# Side chains at the interface of a minibinder and a bacterial HAD family hydrolase

The starting design was a 63-residue minibinder that laid five beta strands against a bacterial HAD family hydrolase, covering parts of several helices, a loop and an exposed strand. All structures and outcomes described here were computed, and none came from an assay.

Target sequence, possibly a single domain of the protein: MFLKPDYNLKSIYQIDLDELKAAGINALLFDLDSTLMGSKTGFYSQETLNWLEKVKKDFFIGVVSNNNNPEYIEKVCSCTDFPIVFEAHKPDTKVAKEFMNKHGITSETTCFVGDRPLTDVLCGKNLGCKTILVDSITADIEKPIVRFARKLERITIRR

Starting binder sequence: QRESERYRYYYVVRNPDGTVRYWYRYETGTLEPGEPPSNVEFERRMDWPDGRYSDVYRPRDDQ

The predicted pose of the binder on its target:
Amino acid sequence: MFLKPDYNLKSIYQIDLDELKAAGINALLFDLDSTLMGSKTGFYSQETLNWLEKVKKDFFIGVVSNNNNPEYIEKVCSCTDFPIVFEAHKPDTKVAKEFMNKHGITSETTCFVGDRPLTDVLCGKNLGCKTILVDSITADIEKPIVRFARKLERITIRR
Amino acid sequence: QRESERYRYYYVVRNPDGTVRYWYRYETGTLEPGEPPSNVEFERRMDWPDGRYSDVYRPRDDQ
Repeated sequence: MFLKPDYNLKSIYQIDLDELKAAGINALLFDLDSTLMGSKTGFYSQETLNWLEKVKKDFFIGVVSNNNNPEYIEKVCSCTDFPIVFEAHKPDTKVAKEFMNKHGITSETTCFVGDRPLTDVLCGKNLGCKTILVDSITADIEKPIVRFARKLERITIRR
Repeated sequence: QRESERYRYYYVVRNPDGTVRYWYRYETGTLEPGEPPSNVEFERRMDWPDGRYSDVYRPRDDQ
């Protein structure tokens, strides 16, 4: 099925960076909410920040987010030290492709990492990137309807 | 406008081994590295969980 990711992992910490480097990958593009931080929380954990510093040694880090809330965007930007693009409209590829071109990264050497098959995995596949699906960092305040939609998305990738 | 339309906030991240500068471009909604503009004022500090911090600057009102 075209929604099947190249890797399906429980967390970003299970990404085998040495394997990716050996395969010629030099860039990781991440979704923000539920992938690098709890949804709508606006901060990274210390564990995530430490891991990202390890990634920076060998990889370009970028974030591609569908978020469009100005106050949230400012909060995230105030605690981030790598490029981000917002209002990306995933699974559409226009914004992500422009972001990649601006930073001189190509699909053939990029992994696209996210927690949602219908936005992140599909966007990554349409770009021609290697795709990594991770489990959501679930916030306690996540609404039931969003949790239900995530369950439906996960069913489509099981087989 | 000139530089005021290219950014909404300017961020200076302080690390143990150096300074990293980032820009938030107002019209595009992107965060990018850049040089500090001349017409800004300090707004606030944001502490990070790992001991780093960001100084946040905004454009001055009188221009």

The binder's third strand paired with the target strand running from Ile84 to Phe86. Its first two strands lay over the target helix carrying Ile73, Glu74, Cys77 and Ser78 and the following loop around Asp81. The fourth and fifth strands met the same stretch and also reached the target's Leu49 and Glu53. Each variant was made from the best design so far, called the baseline, and compared with it.

## The paired strand and the adjoining helix

The first variant carried Thr30Ile, at a third-strand position where threonine rested against the target's Val85. It scored far below the starting design, and no reliable binding pose emerged. Isoleucine is larger and lacks the hydroxyl group, but the contacts did not show why that should matter so much.

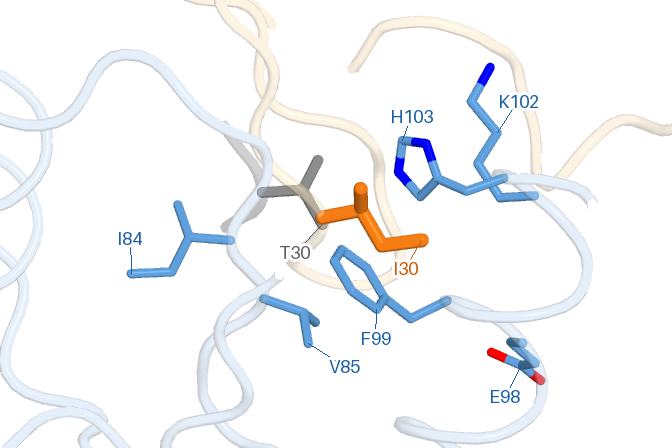
Thr30Ile is shown with the old side chain in gray, the new one in orange, and target residues including Ile84 and Val85 in blue. In every panel, a dashed line is a polar contact in that particular model; the text goes by what most predictions agree on, which may be fewer bonds.

Arg25Leu changed a second-strand arginine that had no lasting contact with the target. Computed binding went up sharply, and this variant became the baseline. Leu25 settled against the target's Ile73, Glu74 and Cys77, probably because a compact hydrophobic side chain suited that helix surface better than a long charged one. Nearby, binder Tyr22 left the target loop, while binder Trp23 came to lie on its Asp81, Phe82 and Pro83.

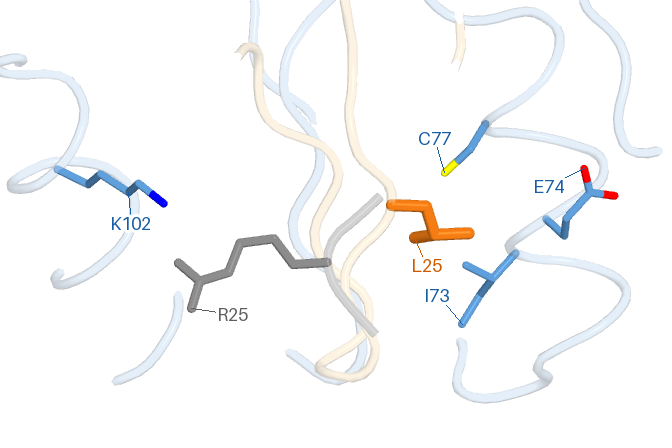
Arg25Leu is shown beside target Ile73, Glu74 and Cys77.

Gly29Phe and Leu31Lys came together. In the baseline, Gly29 and Leu31 made backbone hydrogen bonds to target Phe86 and Ile84 respectively, and the leucine side chain sat among target Cys77, Thr80 and Ile84. The pair was predicted to be severely damaging, leaving the binder's placement uncertain. A charge in a largely nonpolar pocket or a ring crowding the paired strands could each have been responsible.

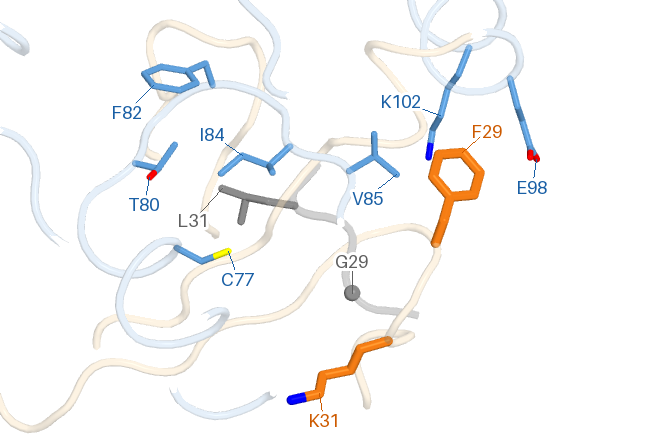
Gly29Phe and Leu31Lys are overlaid on the baseline pose near target Cys77, Thr80, Ile84 and Val85.

The next variant combined Thr30Ser with Leu31Phe, altering the threonine on target Val85 and the leucine in that same pocket. It ranked higher, and both mutations were carried forward. Phe31 kept the leucine's contacts and backbone hydrogen bond and also reached target Phe82, whereas Ser30 only grazed the target strand. Binder Ser54 gained packing against target Ser78, and target Glu74 lost its hydrogen bond from binder Tyr11 and its contact with binder Leu25. Fuller occupation of the pocket was a plausible explanation, although this variant alone could not separate the two mutations.

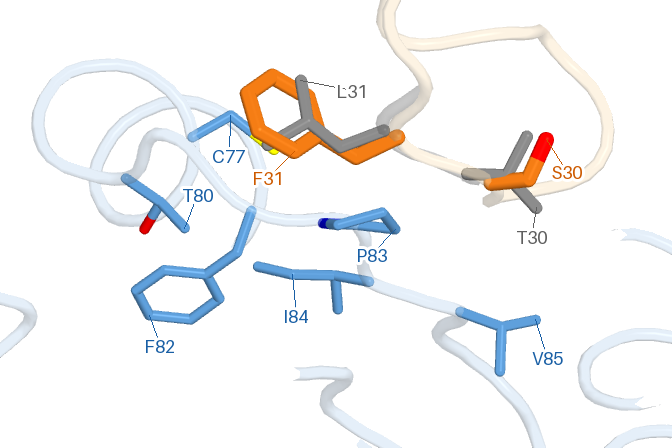
Thr30Ser and Leu31Phe are shown with target Cys77, Thr80, Phe82, Ile84 and Val85.

Ser30Thr then restored threonine where serine had brushed target Ile84 and Val85. The change was predicted to be tolerated, ranking about level, so Ser30 stayed. Threonine regained the packing on Val85 without evident benefit, which suggested that Phe31 had supplied the preceding gain.

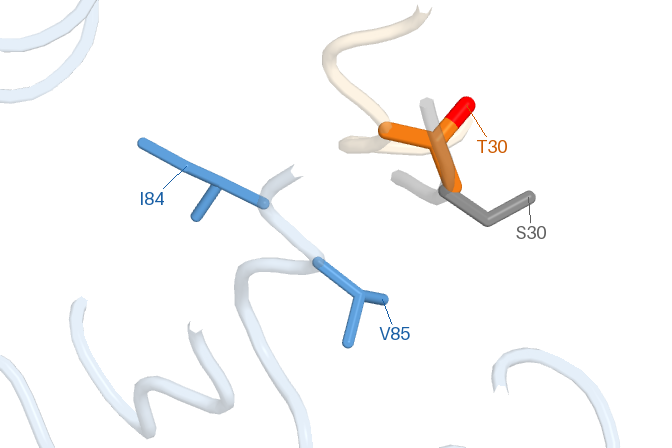
Ser30Thr is shown opposite target Ile84 and Val85.

Phe31Trp was paired with Val56His. Phe31 lay among target Cys77, Thr80, Phe82 and Ile84, while Val56, on the fifth strand, only skimmed target Glu74 and Ser78. Predicted binding was much weaker, with no dependable pose. Tryptophan may have been too big for the pocket, but an effect of the histidine could not be excluded.

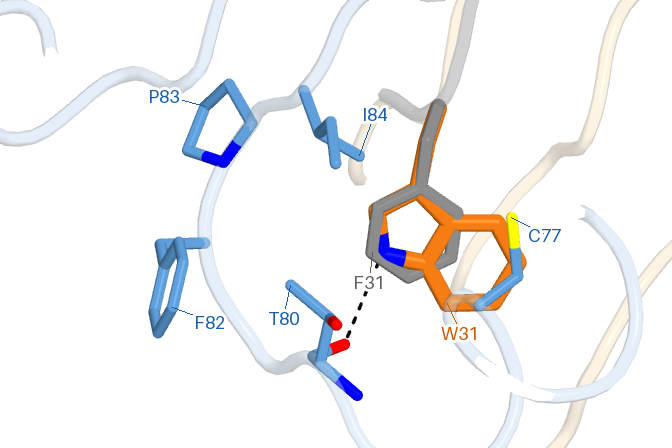
Phe31Trp is shown among target Cys77, Thr80, Phe82 and Ile84.

## Around the helix end and the target loop

Trp48Leu replaced a fourth-strand tryptophan that touched target Leu49, Cys79, Thr80 and Asp81 and hydrogen bonded to the backbone of Ser78. Computed binding went down steeply. Of those partners, leucine kept only Cys79. Binder Pro49 and Asp50 also came away from target Gln46 and Leu49 respectively, and binder Arg52 lost its salt bridge to target Glu53, although binder Tyr9 gained a hydrogen bond to target Glu74. The indole, with its broad face and NH donor, appeared to anchor this whole corner.

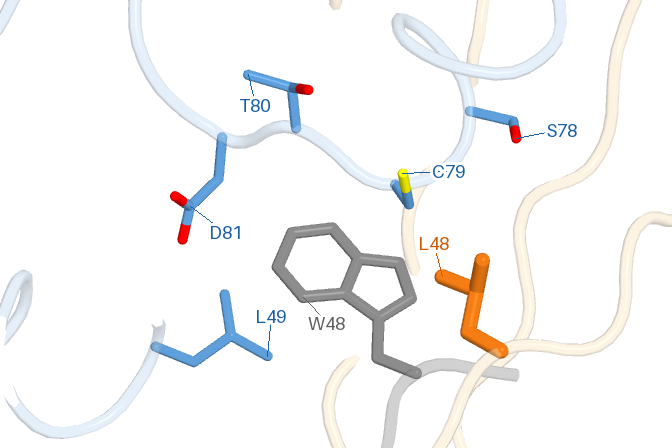
Trp48Leu is shown with target Leu49 and the stretch from Ser78 to Asp81.

Gly29Leu and Phe31Met changed the glycine bonded to the backbone of target Phe86 and the ring seated between target Cys77 and Ile84. This variant ranked far lower and could not be placed with confidence. Methionine is hydrophobic but flexible and may have filled the pocket poorly, or leucine may have disturbed the strand pairing.

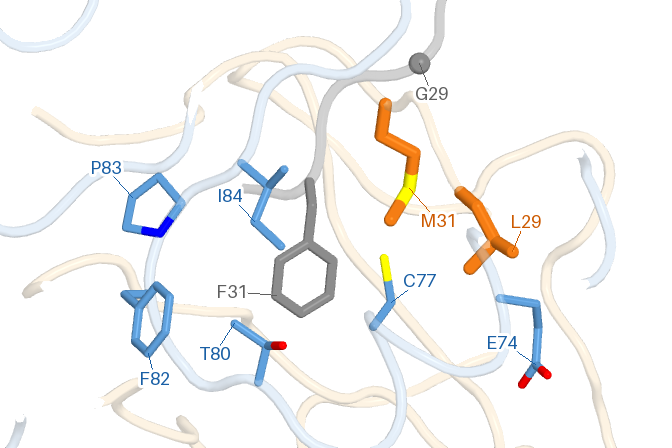
Gly29Leu and Phe31Met are laid onto the baseline pose near target Cys77, Thr80, Phe82 and Ile84.

Tyr11Ser removed a first-strand ring that covered target Cys77 and Ser78. It scored below the baseline. Serine hardly reached Cys77, binder Phe31 lost contact with target Phe82, and binder Arg44 lost its salt bridge to target Glu74. Binder Arg8 bridged to Glu74 instead, and binder Tyr9 hydrogen bonded to the target backbone at Glu74 and Ser78. These new polar contacts apparently did not make up for the lost packing.

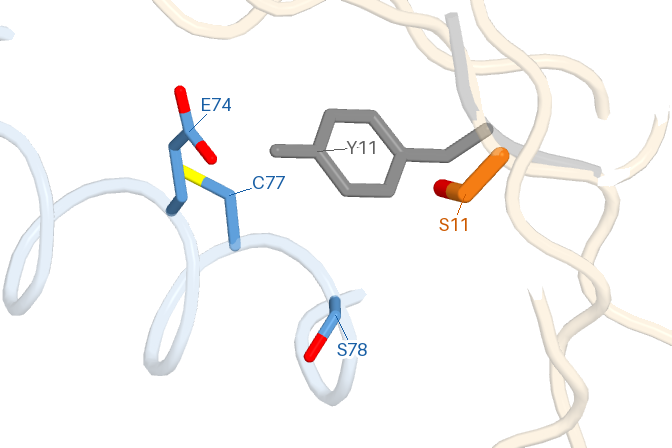
Tyr11Ser is shown against target Glu74, Cys77 and Ser78.

Trp23Ile and Ser30Met were tried together, replacing the tryptophan spread over target Asp81, Phe82 and Pro83 and the serine lightly touching target Ile84 and Val85. Predicted binding was far weaker, and the complex had no well-defined arrangement. Isoleucine probably could not cover the loop as a flat indole did, though the longer side chain at position 30 may also have contributed.

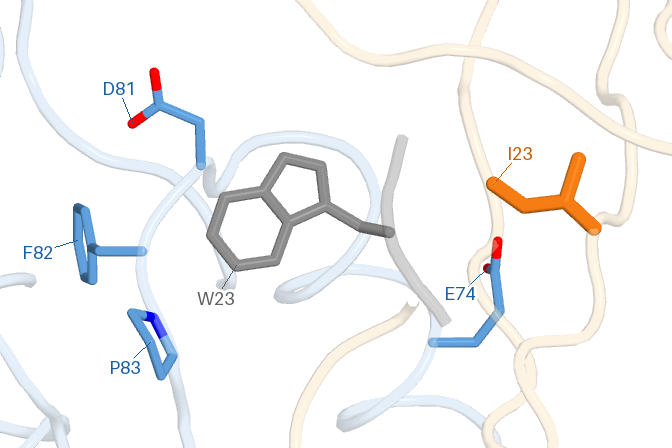
Trp23Ile is superimposed on the baseline pose beside target Asp81, Phe82 and Pro83.

On the first strand, Arg8His accompanied Tyr11Met. Arg8 had only a marginal contact with target Glu87, while Tyr11 lay on target Cys77 and Ser78. The combination was predicted to be very damaging and gave no trustworthy pose. That was consistent with a preference for a ring at position 11, as Tyr11Ser had suggested, but Arg8His was never tested alone.

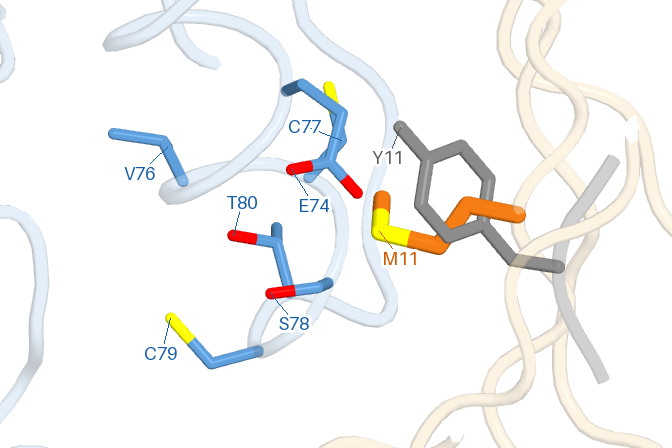
Tyr11Met is overlaid on the baseline pose near target Glu74, Cys77 and Ser78.

Phe31Ile changed only the residue in the pocket formed by target Cys77, Thr80, Phe82 and Ile84. The variant scored far below the baseline, with no convincing placement on the target. Since leucine had sat in this pocket earlier, hydrophobicity alone seemed insufficient. Isoleucine branches next to the backbone and may have been unable to reach in as leucine and phenylalanine did.

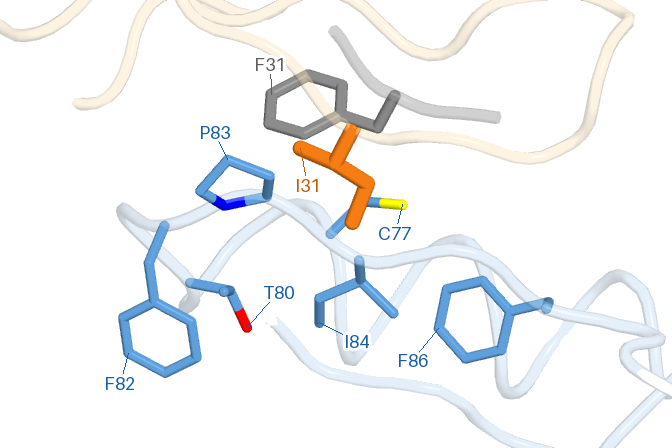
Phe31Ile is shown with target Cys77, Thr80, Phe82 and Ile84.

## The helix face from Ile73 to Ser78

Glu5Arg and Leu25Arg altered a loop glutamate with no persistent target contact and the leucine resting on target Ile73 and Cys77. Computed binding went down a long way. Neither arginine held a contact, and the binder shifted: its Tyr26 met target Ile73, while its Trp23 left target Asp81 and Phe82. Losing Leu25 was the likelier cause, given the large effect of the opposite mutation on its own.

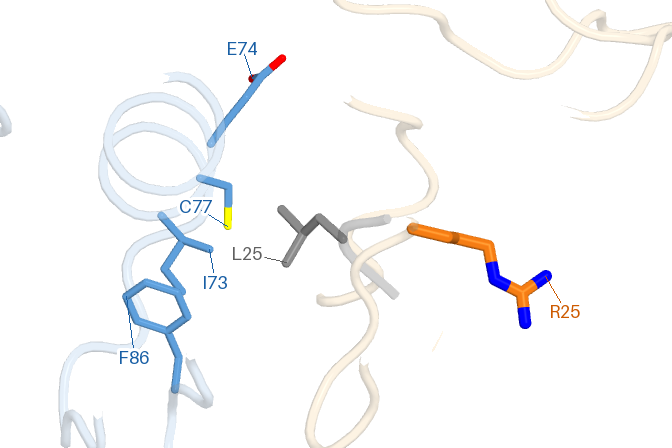
Leu25Arg is shown beside target Ile73, Glu74 and Cys77.

Tyr9Met and Arg44Leu replaced two partners of target Glu74, the tyrosine that leaned on it and the arginine that formed a salt bridge with it. The variant ranked much lower, and its pose was unresolved. Putting two nonpolar side chains next to a carboxylate may have left the charge poorly compensated, although their separate effects were unknown.

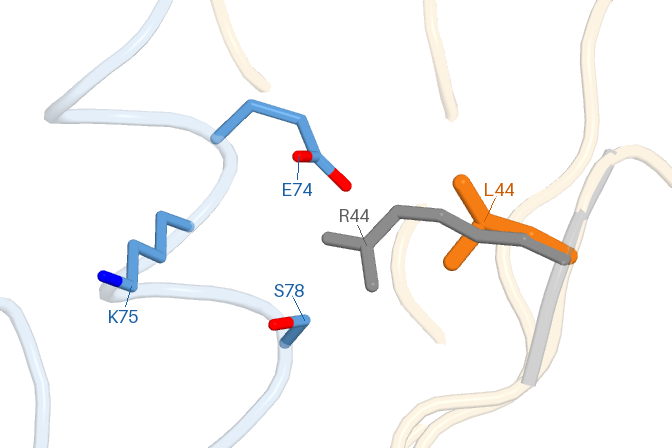
Arg44Leu is laid onto the baseline pose near target Glu74, Lys75 and Ser78.

Leu25Arg appeared again, now with Ser54Gln. Leu25 covered target Ile73 and Cys77, and Ser54 sat against target Ser78, hydrogen bonding to its backbone. Predicted binding was much weaker, and no reliable complex was obtained. The arginine probably gave up the helix packing as before, and glutamine may have been too long for the close approach that serine allowed.

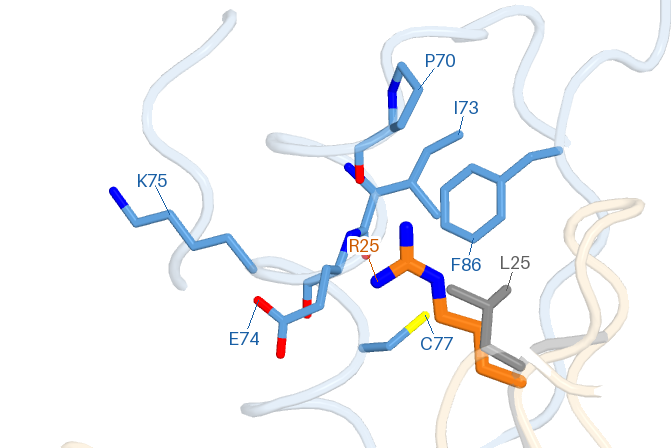
Leu25Arg is superimposed on the baseline pose with target Ile73, Glu74 and Cys77.

Ser30Ile and Met46Arg changed the serine near target Ile84 and Val85 and a fourth-strand methionine lying on target Ser78. Together they scored far below the baseline. Yet Ile30 packed against target Val85, Arg46 formed a salt bridge with target Glu74, and binder Arg8 formed another with target Glu87. Meanwhile, binder Pro49 and Asp50 lost their respective contacts with target Gln46 and Leu49. The added salt bridges may have come at the cost of overall fit, and isoleucine at position 30 had already fared badly alone.

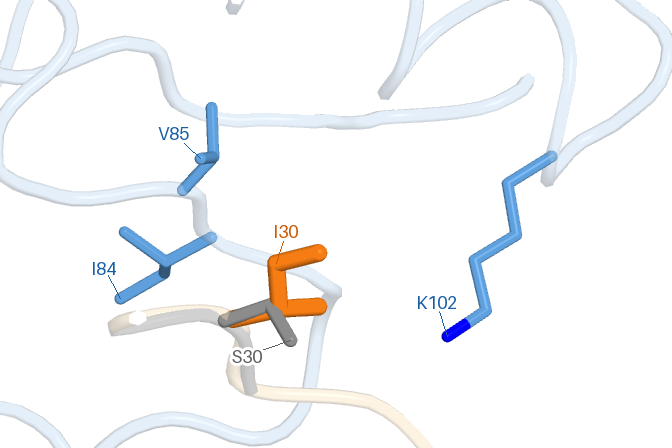
Ser30Ile is shown with target Ile84, Val85 and Lys102.

## Contacts at Ser78, Asp81 and His103

Trp23Tyr was combined with Ser54Asn, exchanging the indole on target Asp81, Phe82 and Pro83 and the hydroxyl bonded to the backbone of target Ser78. These mutations were predicted to be strongly damaging. Tyr23 kept Asp81 and Phe82 and added a hydrogen bond to the Asp81 backbone, but it missed Pro83. Asn54 still touched Ser78 without the hydrogen bond, and binder Pro49 left target Gln46. Either reduced coverage of the loop or loss of the serine's bond could have mattered.

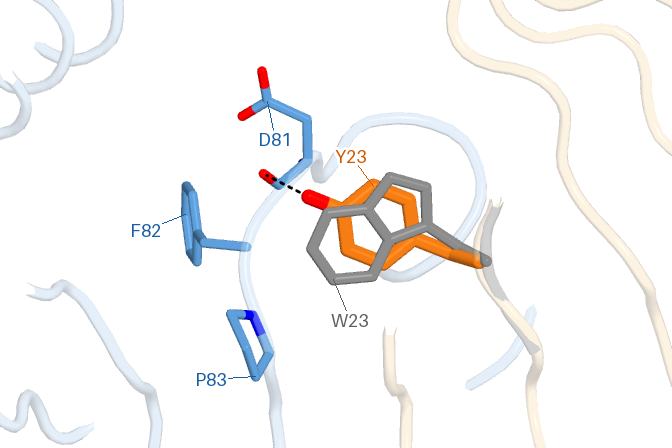
Trp23Tyr is shown against target Asp81, Phe82 and Pro83.

Glu32Asp shortened a third-strand glutamate that lay along target Lys102 and hydrogen bonded to target His103. Computed binding went down greatly, and the binder's position became uncertain. Because the charge was unchanged, reach was the likely issue: aspartate, one methylene shorter, may not have spanned the gap.

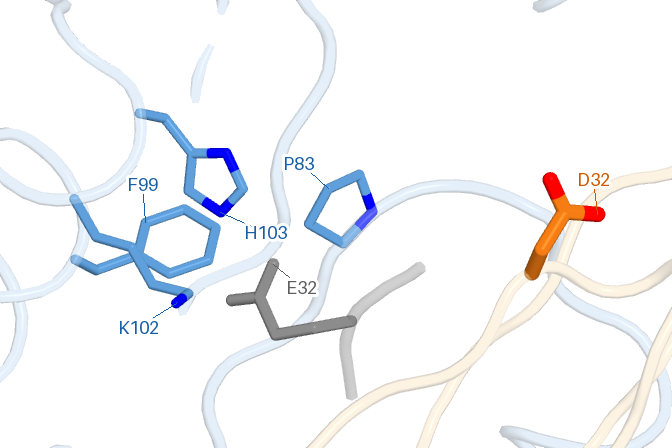
Glu32Asp is shown near target Phe99, Lys102 and His103.

## The interface as a whole

The best design overall carried Arg25Leu, Thr30Ser and Leu31Phe. It ranked far higher than the starting design, and its interface was predicted with confidence.

Its sequence: QRESERYRYYYVVRNPDGTVRYWYLYETGSFEPGEPPSNVEFERRMDWPDGRYSDVYRPRDDQ

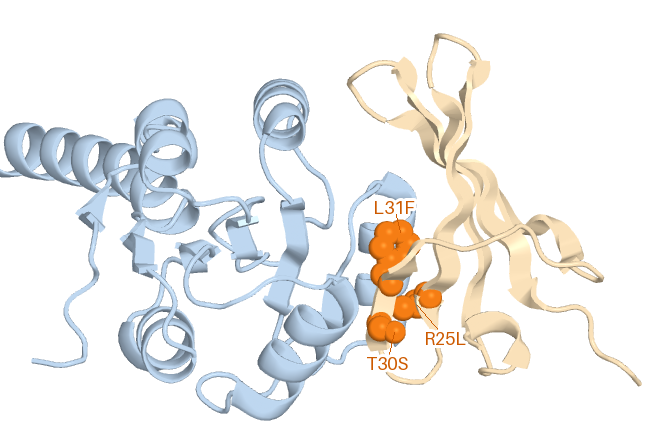
The whole final complex is shown with the target in pale blue, the binder in pale orange, and the side chains changed by Arg25Leu, Thr30Ser and Leu31Phe as orange spheres.

The predictions favored a binder that paired its backbone with target Ile84 and Phe86 and placed well-fitting hydrophobic side chains around the neighboring helix and loop. The clearest binder preferences were leucine at 25 against target Ile73 and Cys77, phenylalanine at 31 in the pocket beside target Phe82, and tryptophan at 48 between target Leu49 and the loop. Single mutations also supported tyrosine at 11 and the full length of glutamate at 32, while position 30 accepted serine or threonine. The case for keeping binder Tyr9, Trp23, Gly29, Arg44, Met46 and Ser54 was less certain, because it rested on paired mutations.

The predictions argued against shrinking the aromatic anchors, putting charged residues on the hydrophobic patches, and using isoleucine at binder position 30 or 31. Extra hydrogen bonds and salt bridges did not rescue variants that had lost packing elsewhere, so side-chain shape and reach appeared to be the first things to preserve against this target.